Interviewer: What is the target?

Designer: It is a bacterial ACT domain-containing protein, or possibly one domain of it. The site spans a helix, neighboring strands and nearby loops.

Interviewer: The target's sequence is VYDVTLDLTISNDAGVLGRVCSLIGEHKANISDLRFVDRKPDFYRLLVEVELRGISHLHQVMTALDAETAIAQVTRSRDPSLRP

The starting minibinder, of 93 residues, is SESEELKQFIRELIGVVVKLLASLPSVDVEDAKFIVKNTRNLLRIIERLAEEMRGVDDEELERLMRFVRGLRRRAERWKRRVERLAREAAANN

Computed backbone of the complex, before any changes:
Amino acid sequence: VYDVTLDLTISNDAGVLGRVCSLIGEHKANISDLRFVDRKPDFYRLLVEVELRGISHLHQVMTALDAETAIAQVTRSRDPSLRP
Amino acid sequence: SESEELKQFIRELIGVVVKLLASLPSVDVEDAKFIVKNTRNLLRIIERLAEEMRGVDDEELERLMRFVRGLRRRAERWKRRVERLAREAAANN
Repeated sequence: VYDVTLDLTISNDAGVLGRVCSLIGEHKANISDLRFVDRKPDFYRLLVEVELRGISHLHQVMTALDAETAIAQVTRSRDPSLRP
Repeated sequence: SESEELKQFIRELIGVVVKLLASLPSVDVEDAKFIVKNTRNLLRIIERLAEEMRGVDDEELERLMRFVRGLRRRAERWKRRVERLAREAAANN
């Protein structure tokens, strides 16, 4: 099990958070935590901690998230202590 | 408002949990273990978001959290069922 924190910027529209969580589950990654960082009125920033099988699985998940129009940015965070 | 935004997030996460629980009867034991773990993690996140709204008198939130408590009971029953099925499979090999 490989534990990764994803840093997501998502649009502030109904249904977008649910879609994020569904996509992660559809790709067989386990959401272990989700922390909400509210930095802008038009966009929310989220830290989503996921458990996955390894680096190729991570890329599969990030590719799926990156393909979504409502998800403005997906990056990997290697420092879980950086988030409030 | 921030309260309405948190409530919307809770509704969306509830929808995901409902779908995950509904899928459990049609999957094998290994997939069921994964789904139960993910479901329980999402329930914990929902409960944390609701805690951020403590002190807010909101009838809809109260209804949502009653529903969530029911979902939690279903998830815990599935956890026990999946654990039993996994033990039985190991004992029969």

How do they meet?

Designer: The binder's first helix lies against target G15, L17, G18, C21, F36 and Y44. Its second follows the target's strand from N30 to L34 and also reaches E51. All the structures here, and every verdict on whether a change helps or hurts binding, are computed rather than measured.

Interviewer: Taking that as the working design, what does K37→Q do?

Designer: Predicted binding is reduced. Binder K37, on the second helix, rests against target N30 and forms a salt bridge with E51. Glutamine has no charge, so losing that pairing is a likely cause, though the variant cannot be placed reliably on the target. We keep lysine.

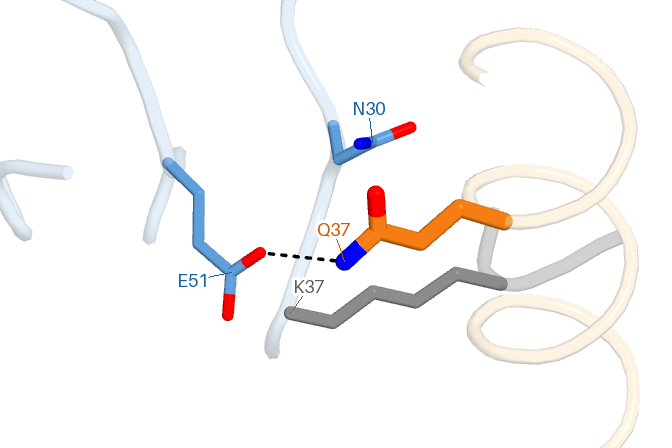
Binder K37→Q beside target N30 and E51, with the old side chain gray, the new one orange and target residues blue. Only one of the repeated predictions is pictured each time, with dashes for its possible hydrogen bonds; the description keeps to bonds found in a majority of the models.

Interviewer: What about E2→Y + E5→K + L42→Y?

Designer: Predicted binding is essentially unchanged. On the first helix, Y2 gains packing and a hydrogen bond with target R39. K5 still leans on target Y44, but its hydrogen bond moves from there to N12. On the second helix, Y42 keeps leucine's contact with target I31 and reaches C21, bonding to its backbone. The added contacts bring no clear gain, and the working design stays.

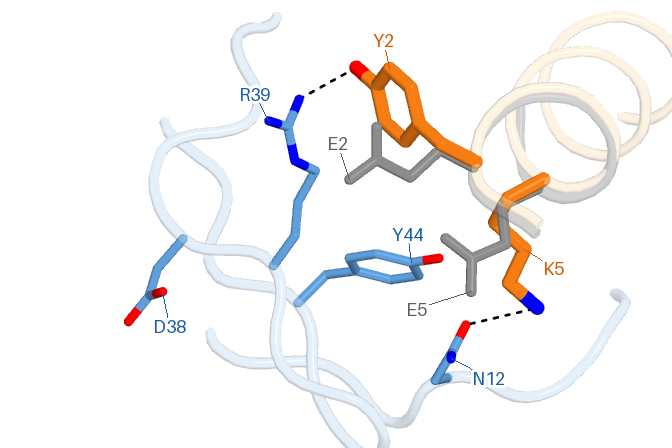
Binder E5→K and E2→Y with target N12, D38, R39 and Y44.

Interviewer: And F9→M + E12→M, both on the first helix?

Designer: That pair is computed to be unfavorable. Binder F9 sits against target L17, F36 and Y44, while E12 accepts hydrogen bonds from the backbone of G15, L17 and G18. Methionine offers neither the ring nor the carboxylate. With no dependable model of the complex, I cannot apportion the loss, and neither change is kept.

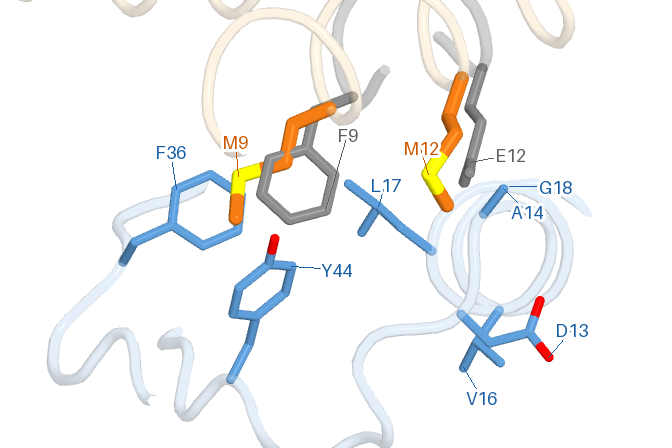
Binder E12→M and F9→M near target L17, G18, F36 and Y44.

Interviewer: How does L13→V fare?

Designer: It is inferior by the score. Binder L13, on the first helix, makes a hydrophobic contact with target L17. Valine is shorter and less suited to a helix, so it may fall short of that partner, although its placement is uncertain. Leucine stays.

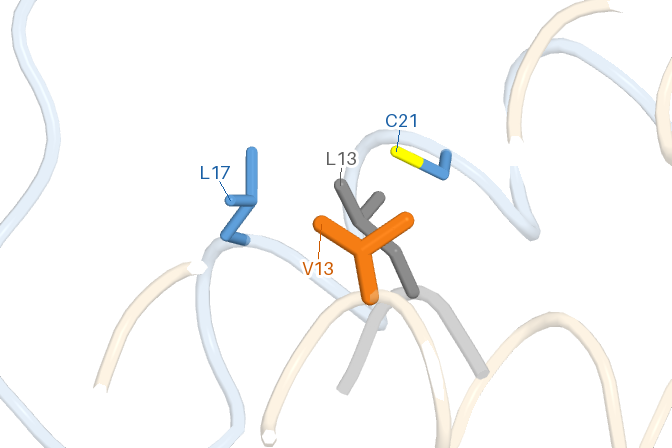
Binder L13→V beside target L17 and C21.

Interviewer: What happens with E12→L alone?

Designer: It reduces predicted binding. Binder E12 sits at the start of the target's helix, where exposed backbone NH groups welcome a negative charge. Leucine cannot accept their hydrogen bonds, which plausibly explains why no convincing arrangement emerges. The same may apply to the earlier methionine. We retain glutamate.

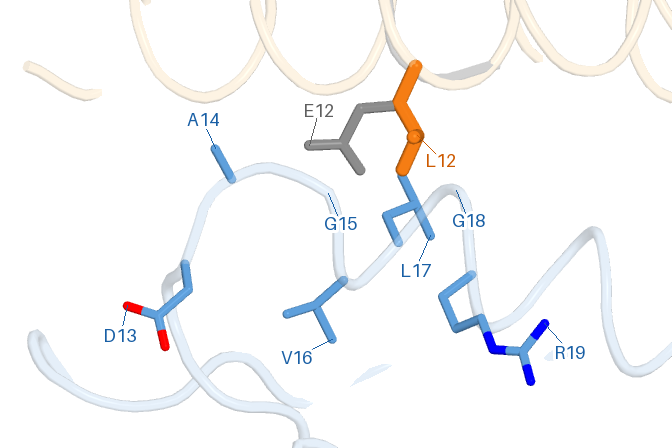
Binder E12→L, laid onto the earlier design's pose, near target G15, L17 and G18.

Interviewer: Then E5→T + F9→Y + L42→I?

Designer: The result is about level by the score. Binder T5 still touches target Y44 but loses the hydrogen bond. Y9 covers target L17, F36 and Y44 as phenylalanine does, and I42 lacks leucine's steady contact with target I31. The lost contacts may be dispensable, unless the changes offset one another. The working design stands.

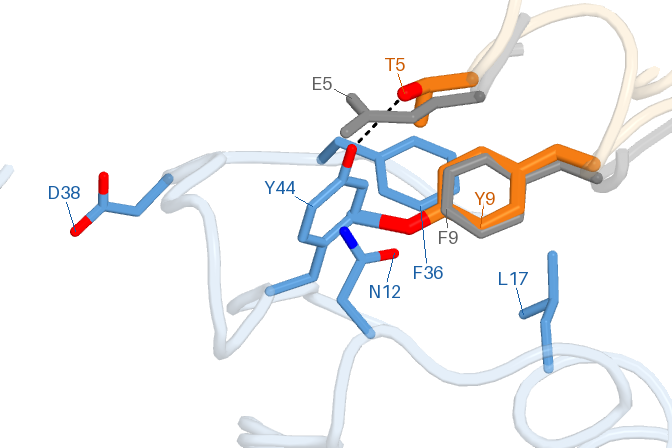
Binder F9→Y and E5→T near target L17, F36 and Y44.

Interviewer: What comes of E5→P + F9→M + K37→F?

Designer: Predicted binding is reduced, and the modelled complex is too uncertain to read. Proline can disturb the binder's first helix, methionine removes the ring facing target F36 and Y44, and phenylalanine cannot form a salt bridge with target E51. Any of these could contribute, and all are dropped.

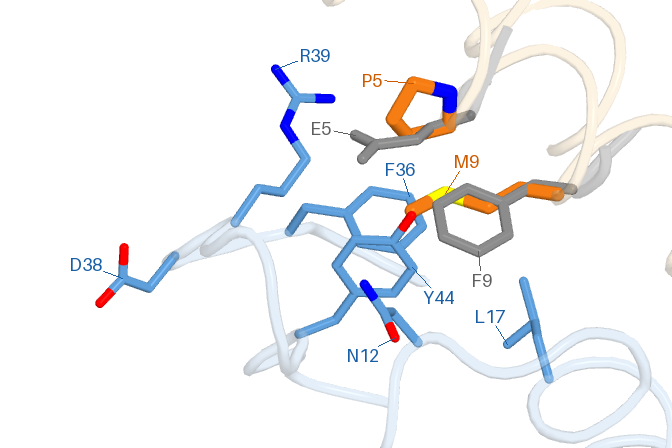
Binder F9→M and E5→P near target L17, F36, R39 and Y44.

Interviewer: How about F9→E + A89→E?

Designer: Predicted binding is improved. Binder E9 still lies against target L17, F36 and Y44, while adding a salt bridge to R39 and a hydrogen bond to Y44. That suggests a hydrophobic patch whose polar rim can also be used. Position 89, on the third helix, has no lasting target contact before or after, so E9 is the likelier contributor, though it is not isolated. Both enter the working design.

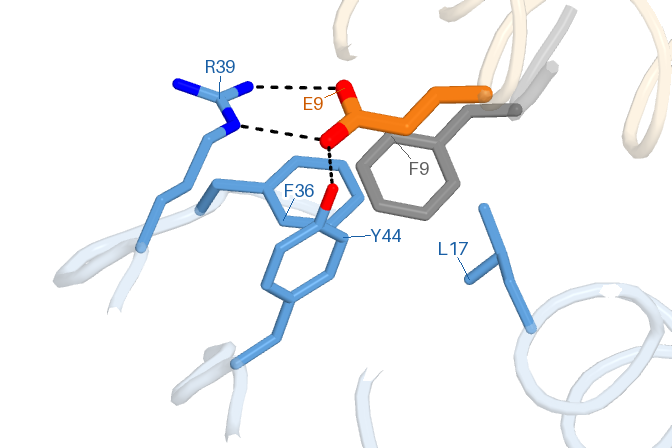
Binder F9→E with target L17, F36, R39 and Y44.

Interviewer: From there, what does K37→Q + L49→I give?

Designer: It is far inferior by the score. The bridge to target E51 is again impossible. Binder L49, on the second helix, touches target F36 in the working design, and isoleucine's branching may fit less well. No trustworthy complex confirms that, and K37→Q is already unfavorable alone in the starting design. Neither is adopted.

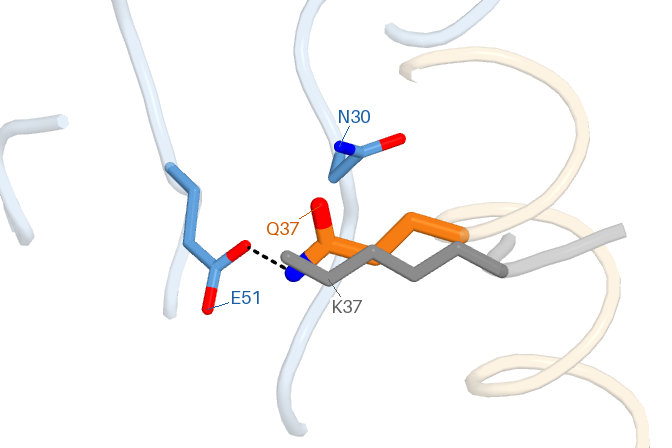
Binder K37→Q near target N30 and E51.

Interviewer: And E9→K + I45→V + L49→M?

Designer: The combination is computed to be unfavorable. Lysine puts a positive charge where binder E9 pairs with target R39. Valine shortens binder I45, which rests on target D33 and L34, and methionine alters the contact with target F36. Repulsion and looser packing are both plausible, but the binder's position is unresolved. The working design remains.

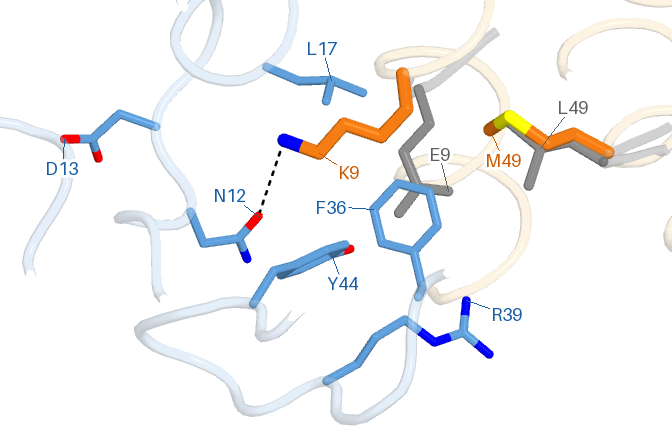
Binder E9→K and L49→M near target L17, F36, R39 and Y44.

Interviewer: What is the effect of R44→I?

Designer: Predicted binding is sharply reduced. Binder R44, on the second helix, hydrogen-bonds to the backbone of target S32. Isoleucine's side chain is short and cannot donate that bond. There is no reliable new structure, but I infer that this strand edge wants a polar partner. Arginine stays.

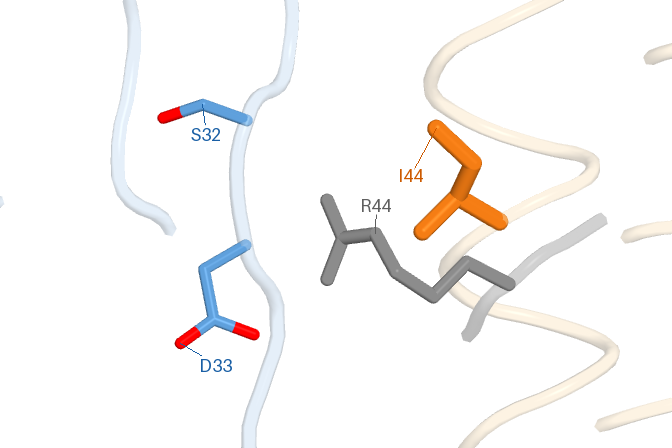
Binder R44→I beside target S32 and D33.

Interviewer: What about L13→F?

Designer: It is computed to be strongly unfavorable. A ring may crowd the space where binder L13 meets target L17, though the prediction settles on no clear fit. Since the smaller valine also loses, this position seems to depend on shape as well as hydrophobicity. We keep leucine.

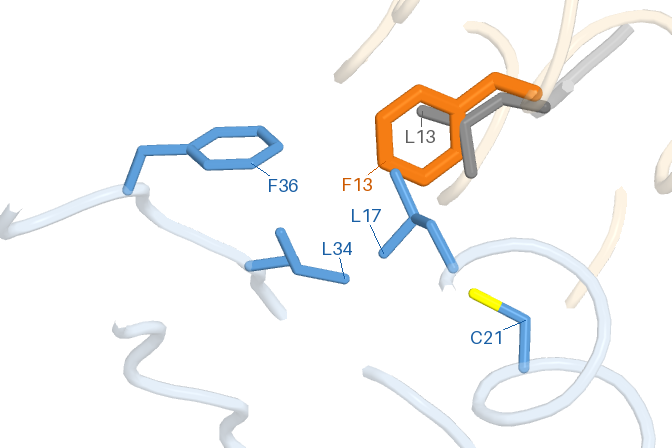
Binder L13→F near target L17, C21, L34 and F36.

Interviewer: And E5→Q?

Designer: That is superior by the score. In the working design, binder E5 now only grazes target N12, R39 and Y44, and glutamine does the same, so the contacts do not explain the gain. The change removes a negative charge while keeping the side chain's size. Q5 is carried forward.

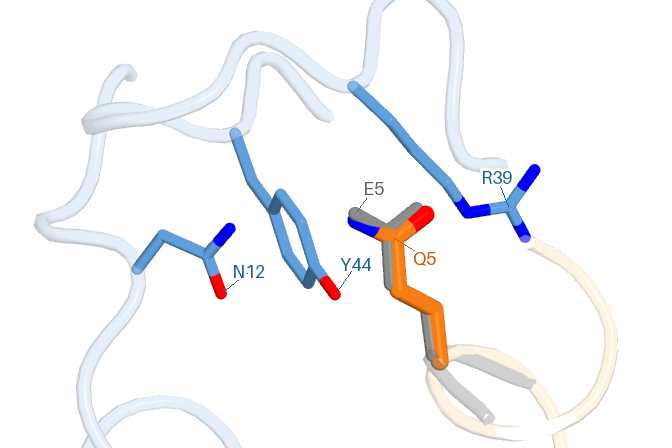
Binder E5→Q with target N12, R39 and Y44.

Interviewer: How does N38→H + R48→H turn out?

Designer: Predicted binding is greatly reduced. Both sit on the binder's second helix. N38 hydrogen-bonds with target N30 and the backbone of I31, and R48 forms a salt bridge with target D33. Histidine is bulkier than asparagine, and shorter than arginine and mostly uncharged, so either substitution could spoil the match. No credible complex separates their effects, and both are discarded.

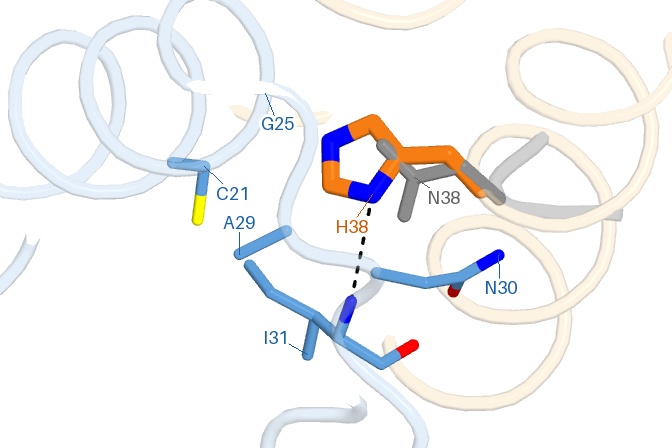
Binder N38→H near target A29, N30 and I31.

Interviewer: What does S3→P + E9→N + I35→R do?

Designer: Together they improve predicted binding. Binder N9 stays against target L17 and F36 and hydrogen-bonds to R39, giving up the salt bridge and the Y44 contacts. P3, near the start of the first helix, makes no steady target contact, just like serine. R35, on the second helix, brings a positive charge near target K28, normally a drawback. These contacts do not readily explain the gain, and no single change can claim it. All three join the working design.

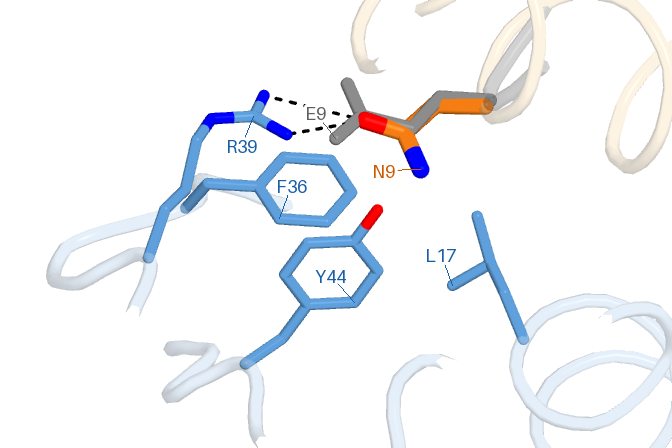
Binder E9→N with target L17, F36, R39 and Y44.

Interviewer: And E12→D?

Designer: It is computed to be favorable, and we keep it. Binder D12 holds the hydrogen bond to the backbone of target G15, loses those to L17 and G18, and lies against G15 and L17. Elsewhere, binder Q5 and N9 settle against target Y44 and Q8 against A14, while binder L42 leaves target I31. Perhaps the shorter acid lets the first helix sit closer while still satisfying the start of the target's helix.

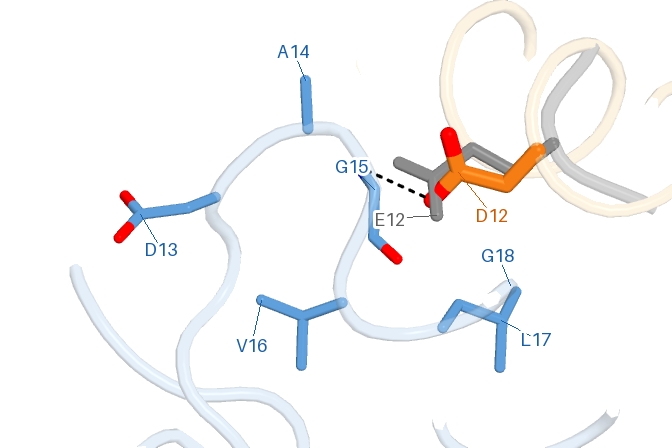
Binder E12→D with target A14, G15, L17 and G18.

Interviewer: Which design is best overall?

Designer: The one we now hold, with S3→P + E5→Q + F9→N + E12→D + I35→R + A89→E. It is far superior to the start by the score, and its interface is confidently predicted.

Its sequence is SEPEQLKQNIRDLIGVVVKLLASLPSVDVEDAKFRVKNTRNLLRIIERLAEEMRGVDDEELERLMRFVRGLRRRAERWKRRVERLAREEAANN

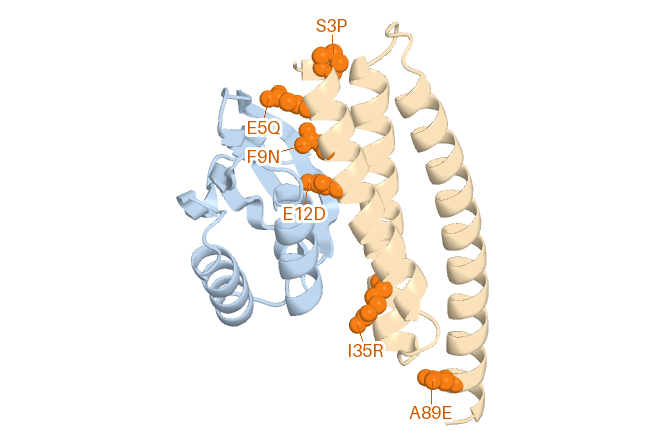
The whole final complex, with the target pale blue, the binder pale orange and side chains that differ from the start as orange spheres.

Interviewer: So what does this target want from a binder?

Designer: On the first helix, the predictions favor an acid at binder position 12, preferably aspartate, facing the backbone at target G15. They favor leucine at 13 against target L17, and glutamine over glutamate at 5. Position 9 need not be aromatic: the improved designs use glutamate or asparagine, which cover target L17 and F36 while engaging R39.

On the second helix, they favor keeping K37 for target E51 and R44 for the backbone of target S32. With evidence only from combined changes, they also favor N38 and R48 as polar partners for the target's strand, and I45 and L49 for packing against it.

They argue against a hydrophobic residue at binder position 12, valine or phenylalanine at 13, and removing the charge at 37 or the hydrogen-bond donor at 44.